Fitting a nanobody to a HIT domain-containing protein

A binder at this site must cover nonpolar side chains while accommodating the polar groups beside them, which need hydrogen-bond partners once water is displaced. The target is a HIT domain-containing protein from the Patescibacteria group, and the binder is a nanobody. Every structure and outcome here is computed, and none has been measured.

Target sequence: MENCIFCKIVKNQVHSLRVYEDEETIAFMELSPSAPGHVMVISKKHGKSIFDYEGKDLGVLMDTVSKVAKKQEKALNSDSITIGINHLEKKGVPHLHIHLIPRWENDKGGIIQSIVKNIPRQSREEIAEKIKKA

Starting nanobody: EVQLLESGGGEVQPGGSLRLSCAASGFTVSSYDVSWYRQAPGKQREWVSVIFPSGRTDYAESVKGRFTISRDNAKNTLYLQMSSLRAEDTAVYYCARERPLFAVLIAESWGQGTLVTVKP

Folding the sequences together gives this model.
């Protein structure tokens, strides 16, 4: 995709600090990292979100995530890694990217559940039924 | 006004060497990420090498071990020492000042380029 800056990384049209690459995927350093060793993993195939990929391609992508997470842990001796996707985000690059953020106990960050505070007013049972019927 | 002027291109035999220069004005080379790019006939422009303010460098896989980026801060000039040249290195070479955009560097200012031809 000509207007996608992550596709330009794949085509070597812009610089990235690559830490892993194979025929289907690439991993590179975040320029404005949330933690030491903050990496992003992308497919070389363009797609805006997980909705744009076949299950096989998502599997290949997650295999790379596993490999890169192991490399991060060995290189940095982090306590854990936060792995996440800002699905359908409005302000990010519209090319699916998985964040791998190394964590340390005192890194002043939270867990995924704590990034949102929108306490539901409906019961869990009501919401569960809505999701099942969708 | 940011200006970049490449020089040092020419014809060379395979296995030969060239040193490209990029005279910069309107900014301090040592304060920015500055890169070399190249564009072969009929191809899209590709990134070749970068030097960071820290002095650390990075290279495209196709040129690692053969090309060396450097700068002379007193002359405000960027260099690309090219060795073991191959036919596929034939291209117009450009220097560029980079700007961060998300996870990538985007060239925001370009020179006019200097032609390197590696004869078969």
């Amino acid at each position: 995709m000509e207007n996608c800056i992550f596709c330009k990384i794949v085509k070597n049209q812009v610089h990235s600090l690559r830490v892993y690459e194979d025929e289907e995927t690439i991993a590179f350093m975040e320029l404005s990292p949330s933690a030491p060793g903050h990496v992003m993993v992308i497919s070389k195939k363009h797609g805006k979100s997980i909705f744009d990929y076949e299950g096989k391609d998502l599997g290949v992508l997650m295999d790379t995530v596993s490999k890169v997470a192991k490399k991060q842990e060995k290189a940095l001796n982090s306590d854990s890694i936060t792995i996440g996707i800002n699905h359908l985000e409005k302000k990010g690059v519209p090319h699916l990217h998985i964040h791998l953020i190394p964590r340390w106990e005192n890194d002043k960050g939270g867990i995924i559940q704590s990034i949102v505070k929108n306490i539901p007013r409906q019961s869990r049972e009501e919401i569960a039924e809505k999701i099942k019927k969708a | 006004e940011v200006q970049l002027l490449e020089s040092g291109g020419g014809e060379v035999q395979p296995g030969g060497s060239l040193r490209l220069s990029c005279a910069a004005s309107g900014f301090t080379v040592s304060s920015y990420d500055v890169s070399w790019y190249r564009q072969a006939p009929g191809k899209q422009r590709e990134w070749v090498s970068v030097i960071f303010p820290s002095g650390r460098t990075d290279y495209a896989e196709s040129v690692k071990g053969r090309f060396t980026i450097s700068r002379d801060n007193a002359k405000n000039t960027l260099y690309l020492q090219m060795s073991s040249l191959r036919a596929e290195d034939t291209a117009v070479y450009y220097c560029a000042r980079e700007r961060p955009l998300f996870a990538v560097l985007i060239a925001e200012s370009w020179g006019q380029g200097t032609l390197v031809t590696v004869k078969p």

Numbering runs sequentially along each chain, and residues belong to the nanobody unless marked as the target's.

In the starting model, framework residue W47 makes backbone hydrogen bonds with target N12, and Q44 hydrogen-bonds to target Q13. W47 joins V50 and D58 of CDR2 around target H15, to which D58 also makes a hydrogen bond. CDR3 supplies mostly nonpolar contacts through residues 102 to 105. This design is the first lead, and each mutant is built from and compared with the current lead.

1. What do A103R and V104W do in CDR3? Result: The mutant comes out behind in the prediction. In the lead, A103 rests against target F6 and F28, and V104 meets target I5, I9 and V14. The mutant cannot be placed reliably, so its contacts are unknown. A charge and a bulky ring may be too much for this nonpolar patch.

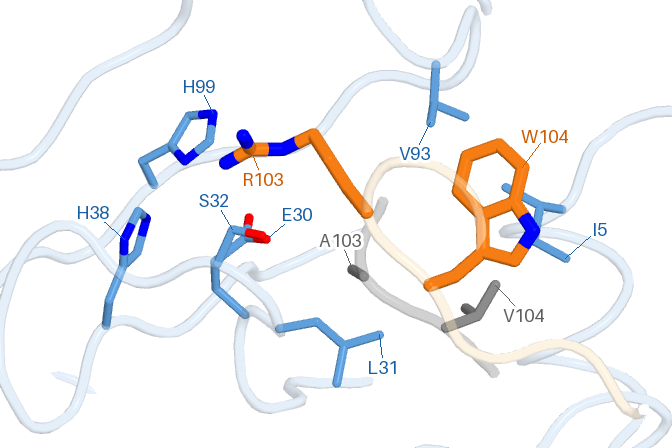
A103R and V104W are shown near target I5, L31 and V93, with old side chains gray, new ones orange and target residues blue. Each close-up shows one of several predicted models, with close polar atoms joined by dashes; some don't hold up in repeat predictions, and the text doesn't count them.

2. How does the pair V104L and L105W fare? Result: It falls far behind in the prediction. V104 normally lies on target I5, I9 and V14, and L105 on target H15, but the mutant has no dependable binding position. Both replacements stay hydrophobic, which suggests a problem of size or shape.

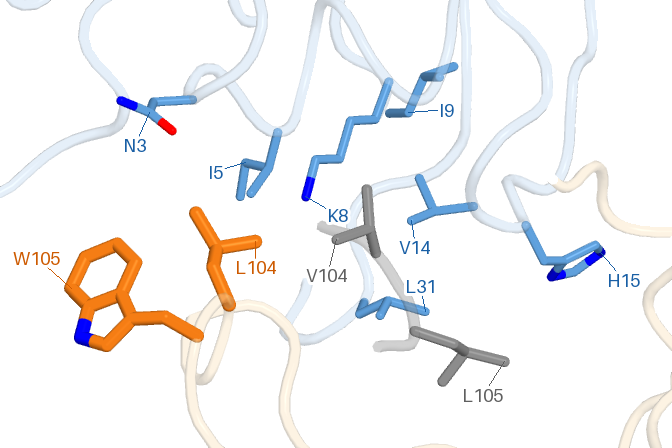
V104L and L105W are overlaid on the earlier design's pose beside target I5, I9, V14 and H15.

3. What happens with D58Q in CDR2 and L101V in CDR3? Result: The prediction puts this mutant far behind. D58 hydrogen-bonds to target H15 in the lead, whereas L101 has no consistent partner. The new arrangement is uncertain. Losing the carboxylate beside histidine is a plausible cause, although L101V could also alter the loop.

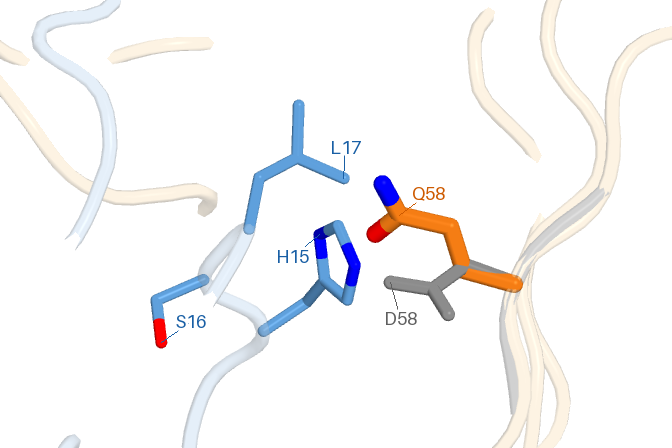
D58Q is overlaid on the earlier design's pose near target H15, S16 and L17.

4. How does CDR3 respond to P100M, F102I and L105M? Result: The mutant comes out far behind in the prediction. Beforehand, P100 grazes target L31, F102 contacts target V93, and L105 contacts target H15. Afterward, no trustworthy placement emerges. Removing a rigid proline and an aromatic ring may loosen the loop's fit.

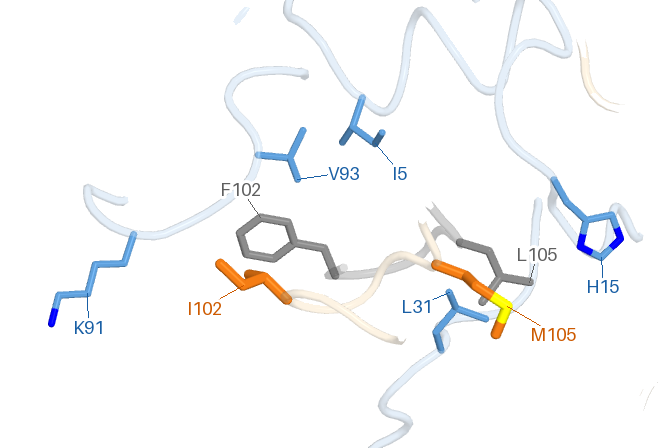
L105M and F102I appear with target H15, L31 and V93.

5. What follows from P100I, A103L and L105N? Result: This combination lands behind in the prediction. The original residues brush target L31, meet target F6 and F28, and lean on target H15, respectively. The model is too uncertain to assign new contacts. Leucine may crowd position 103 and asparagine offers less nonpolar surface, but neither effect is isolated.

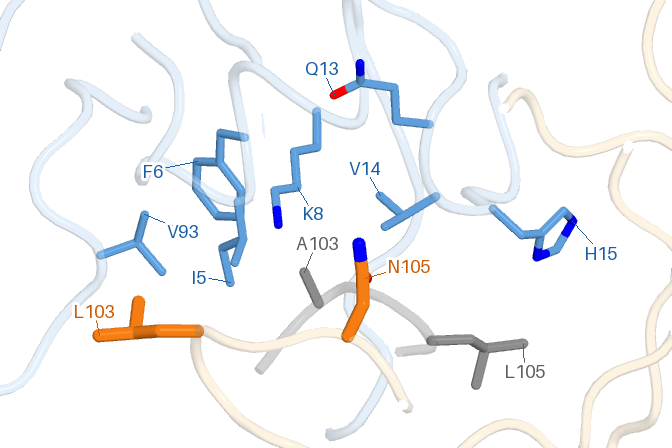
A103L and L105N are laid onto the earlier design's pose near target I5, F6 and H15.

6. What is the effect of V50T, A103M and V104Y? Result: The mutant comes out behind the current lead in the prediction. V50 sits against target H15 in the lead, while A103 and V104 cover the patch around target I5 and F6. Where the new side chains sit is unresolved. As in mutant 1, enlarging both CDR3 residues may overfill the available space.

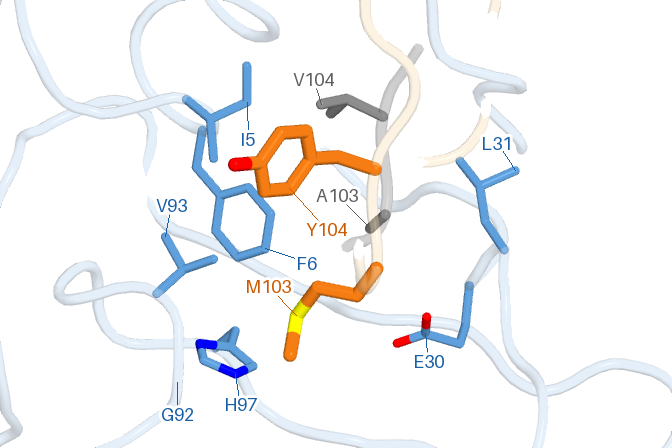
A103M and V104Y are drawn with target I5, F6, L31 and V93.

7. Where do F102L, L105F and I106L leave the design? Result: It ends up far behind in the prediction. In the lead, F102 meets target V93, L105 meets target H15, and I106 skims target I5 and V14. The mutant finds no convincing orientation, so keeping these CDR3 positions hydrophobic seems insufficient.

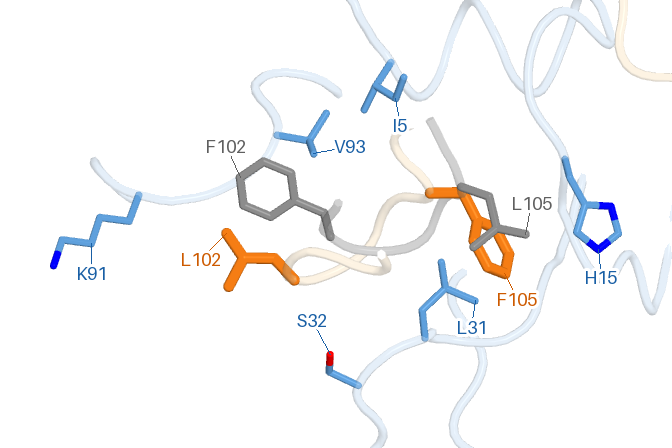
L105F and F102L are shown beside target H15, L31 and V93.

8. What do P100K and A103P do in CDR3? Result: The mutant comes out ahead in the prediction and becomes the current lead, so both replacements carry forward. K100 lies against target L31, which P100 only grazed. P103 keeps alanine's contact with target F6 and exchanges target F28 for target I5 and V93. Proline's compact ring may suit this nonpolar patch and stiffen the loop, while lysine's hydrocarbon stem can rest on leucine. Neither can be credited alone. The gain comes despite losing the Q44 hydrogen bond to target Q13 and the contacts of F102 with target V93 and V104 with target V14.

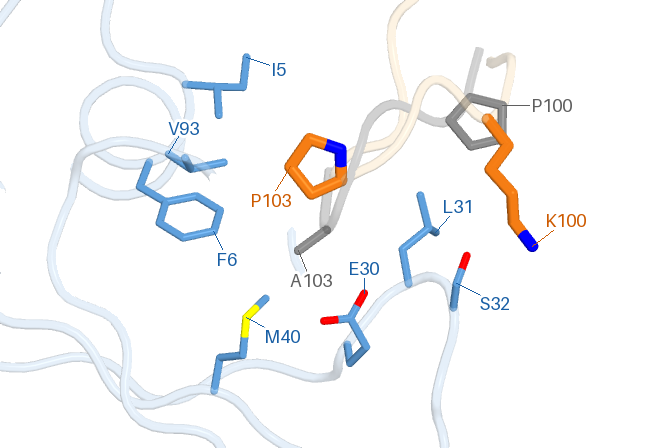
A103P and P100K appear with target I5, F6, L31 and V93.

9. How do R56F in CDR2 and L105Y in CDR3 fare? Result: The mutant comes out about level in the prediction, and the lead is unchanged. R56 has no lasting target contact, and F56 only just reaches target L17. L105 now rests on target L31 in the lead, and tyrosine does the same, so the interface changes little.

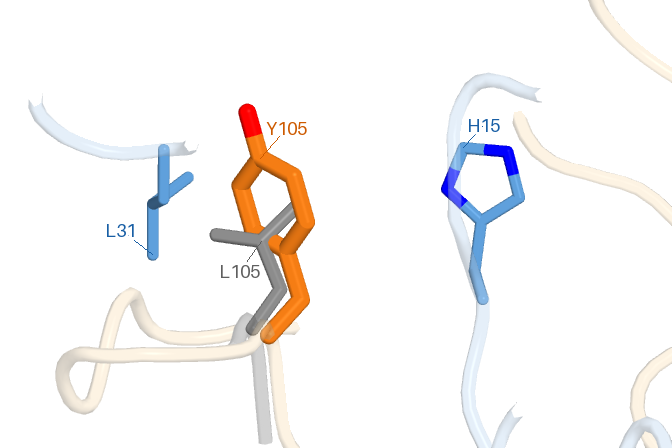
L105Y is drawn beside target H15 and L31.

10. What happens when D33H in CDR1 accompanies R56F and L105Y? Result: This mutant comes out far ahead in the prediction, and all three replacements enter the current lead. Unlike R56, F56 settles against target L17, which F52 no longer touches. Y105 keeps the contact with target L31, and F102 joins it there. Only D33H separates this mutant from the previous one, so it makes the difference in this background. Yet neither D33 nor H33 steadily touches the target, so direct contacts do not explain its effect. Removing a negative charge may help the neighboring loops settle.

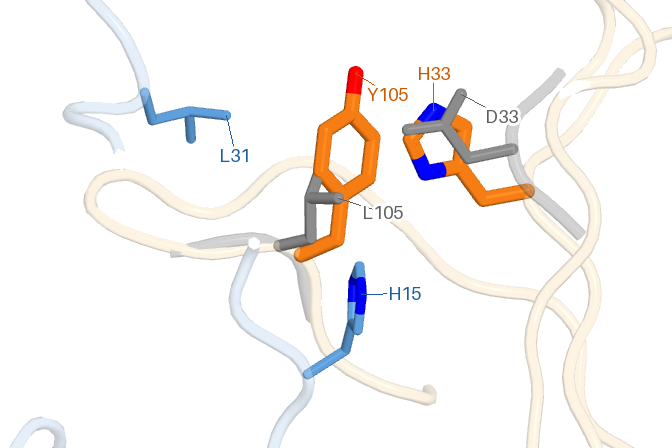
L105Y and D33H are shown with target H15 and L31.

11. What comes of D58E and P103G? Result: The pair drops far behind in the prediction. The lead uses D58 to hydrogen-bond to target H15 and P103 to cover target I5, F6 and V93. The mutant's placement is unreliable. Glutamate keeps the charge but may reach too far, while glycine gives up both packing surface and rigidity.

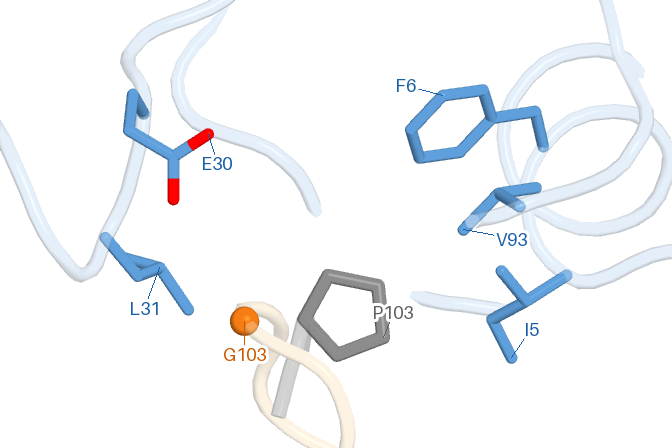
P103G appears near target I5, F6 and V93.

12. How does the design respond to V50H, F56W and F102K? Result: It comes out far behind in the prediction. H50 and W56 retain their predecessors' contacts with target H15 and L17, respectively, and F52 regains target L17. F102 touches target L31 and S32, but K102 keeps only the serine. Losing the ring against leucine may be costly, though the larger CDR2 residues could also fit less well.

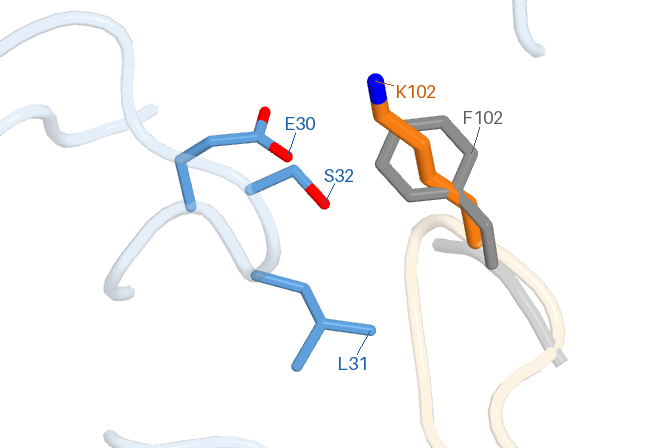
F102K is drawn with target E30, L31 and S32.

13. What do K100E and F102G change? Result: The prediction places the mutant far behind. E100 still lies on target L31, but G102 scarcely reaches that residue and loses target S32. Elsewhere, D58 lets go of target H15 and P103 of target I5. New hydrogen bonds to target H15 from E98 and the Y105 backbone, plus a Q44 contact with target Q13, do not compensate. The missing ring, the reversed charge or both may shift the interface.

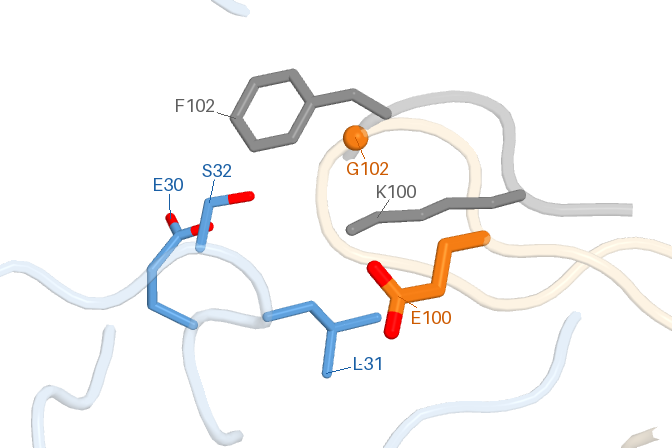
F102G and K100E are shown near target E30, L31 and S32.

14. What is the effect of D58K with V104I? Result: The mutant finishes far behind in the prediction. In the lead, D58 hydrogen-bonds to target H15, and V104 contacts target I5, I9 and V14. No firm contacts can be assigned afterward. Lysine reverses the charge beside histidine, and isoleucine may crowd a close fit.

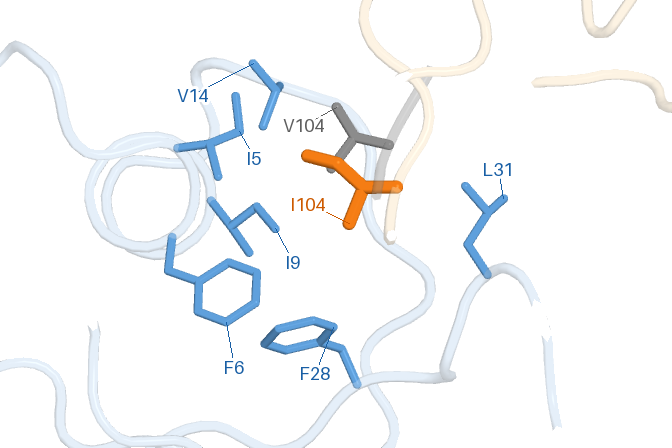
V104I appears among target I5, F6, I9 and V14.

15. How do D58Y, F102Y and P103W fare together? Result: They come out far behind in the prediction. The original residues engage target H15, target L31 and S32, and target I5, F6 and V93, respectively. The mutant's position on the target remains unsettled. It removes a carboxylate, adds a hydroxyl and puts a large indole in place of proline, any of which could contribute.

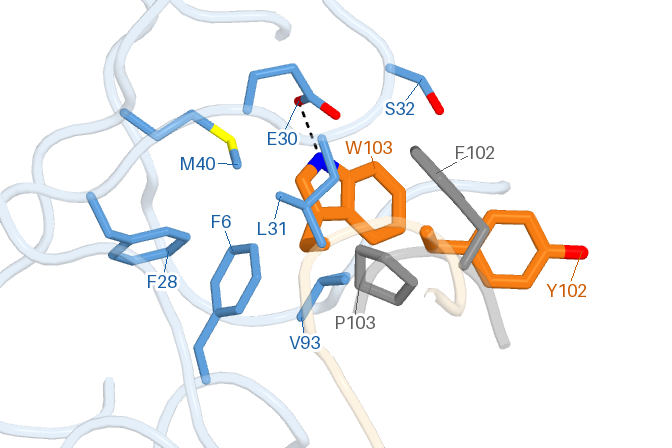
P103W and F102Y are drawn with target F6, L31, S32 and V93.

The best design overall is mutant 10, which carries D33H, R56F, P100K, A103P and L105Y. It comes out far ahead of the start in the prediction, and its interface is modelled with confidence.

Final nanobody: EVQLLESGGGEVQPGGSLRLSCAASGFTVSSYHVSWYRQAPGKQREWVSVIFPSGFTDYAESVKGRFTISRDNAKNTLYLQMSSLRAEDTAVYYCARERKLFPVYIAESWGQGTLVTVKP

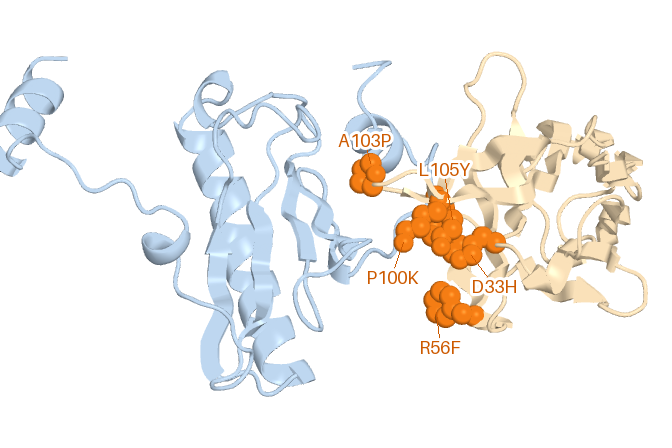
The final complex shows the target in pale blue and the nanobody in pale orange, with side chains that differ from the start as orange spheres.

On the polar side of this site, the predictions favor keeping the W47 backbone hydrogen bonds to target N12 and surrounding target H15 with W47, V50, F52 and the short carboxylate of D58. On the nonpolar side, they favor compact side chains: P103 against target I5, F6 and V93, and V104 against target I5, I9 and V14. Target L31 is best served by the long chain of K100 and the rings of F102 and Y105, and target L17 by aromatic F56. Alongside F56 and Y105, histidine is favored over aspartate at position 33, despite making no steady contact.

The predictions argue against replacing D58 or F102, enlarging V104, or putting glycine or a bulky residue at 103. Each of those changes appears only in combination with others, so these cautions rest on recurring patterns and do not establish the cost of any single replacement.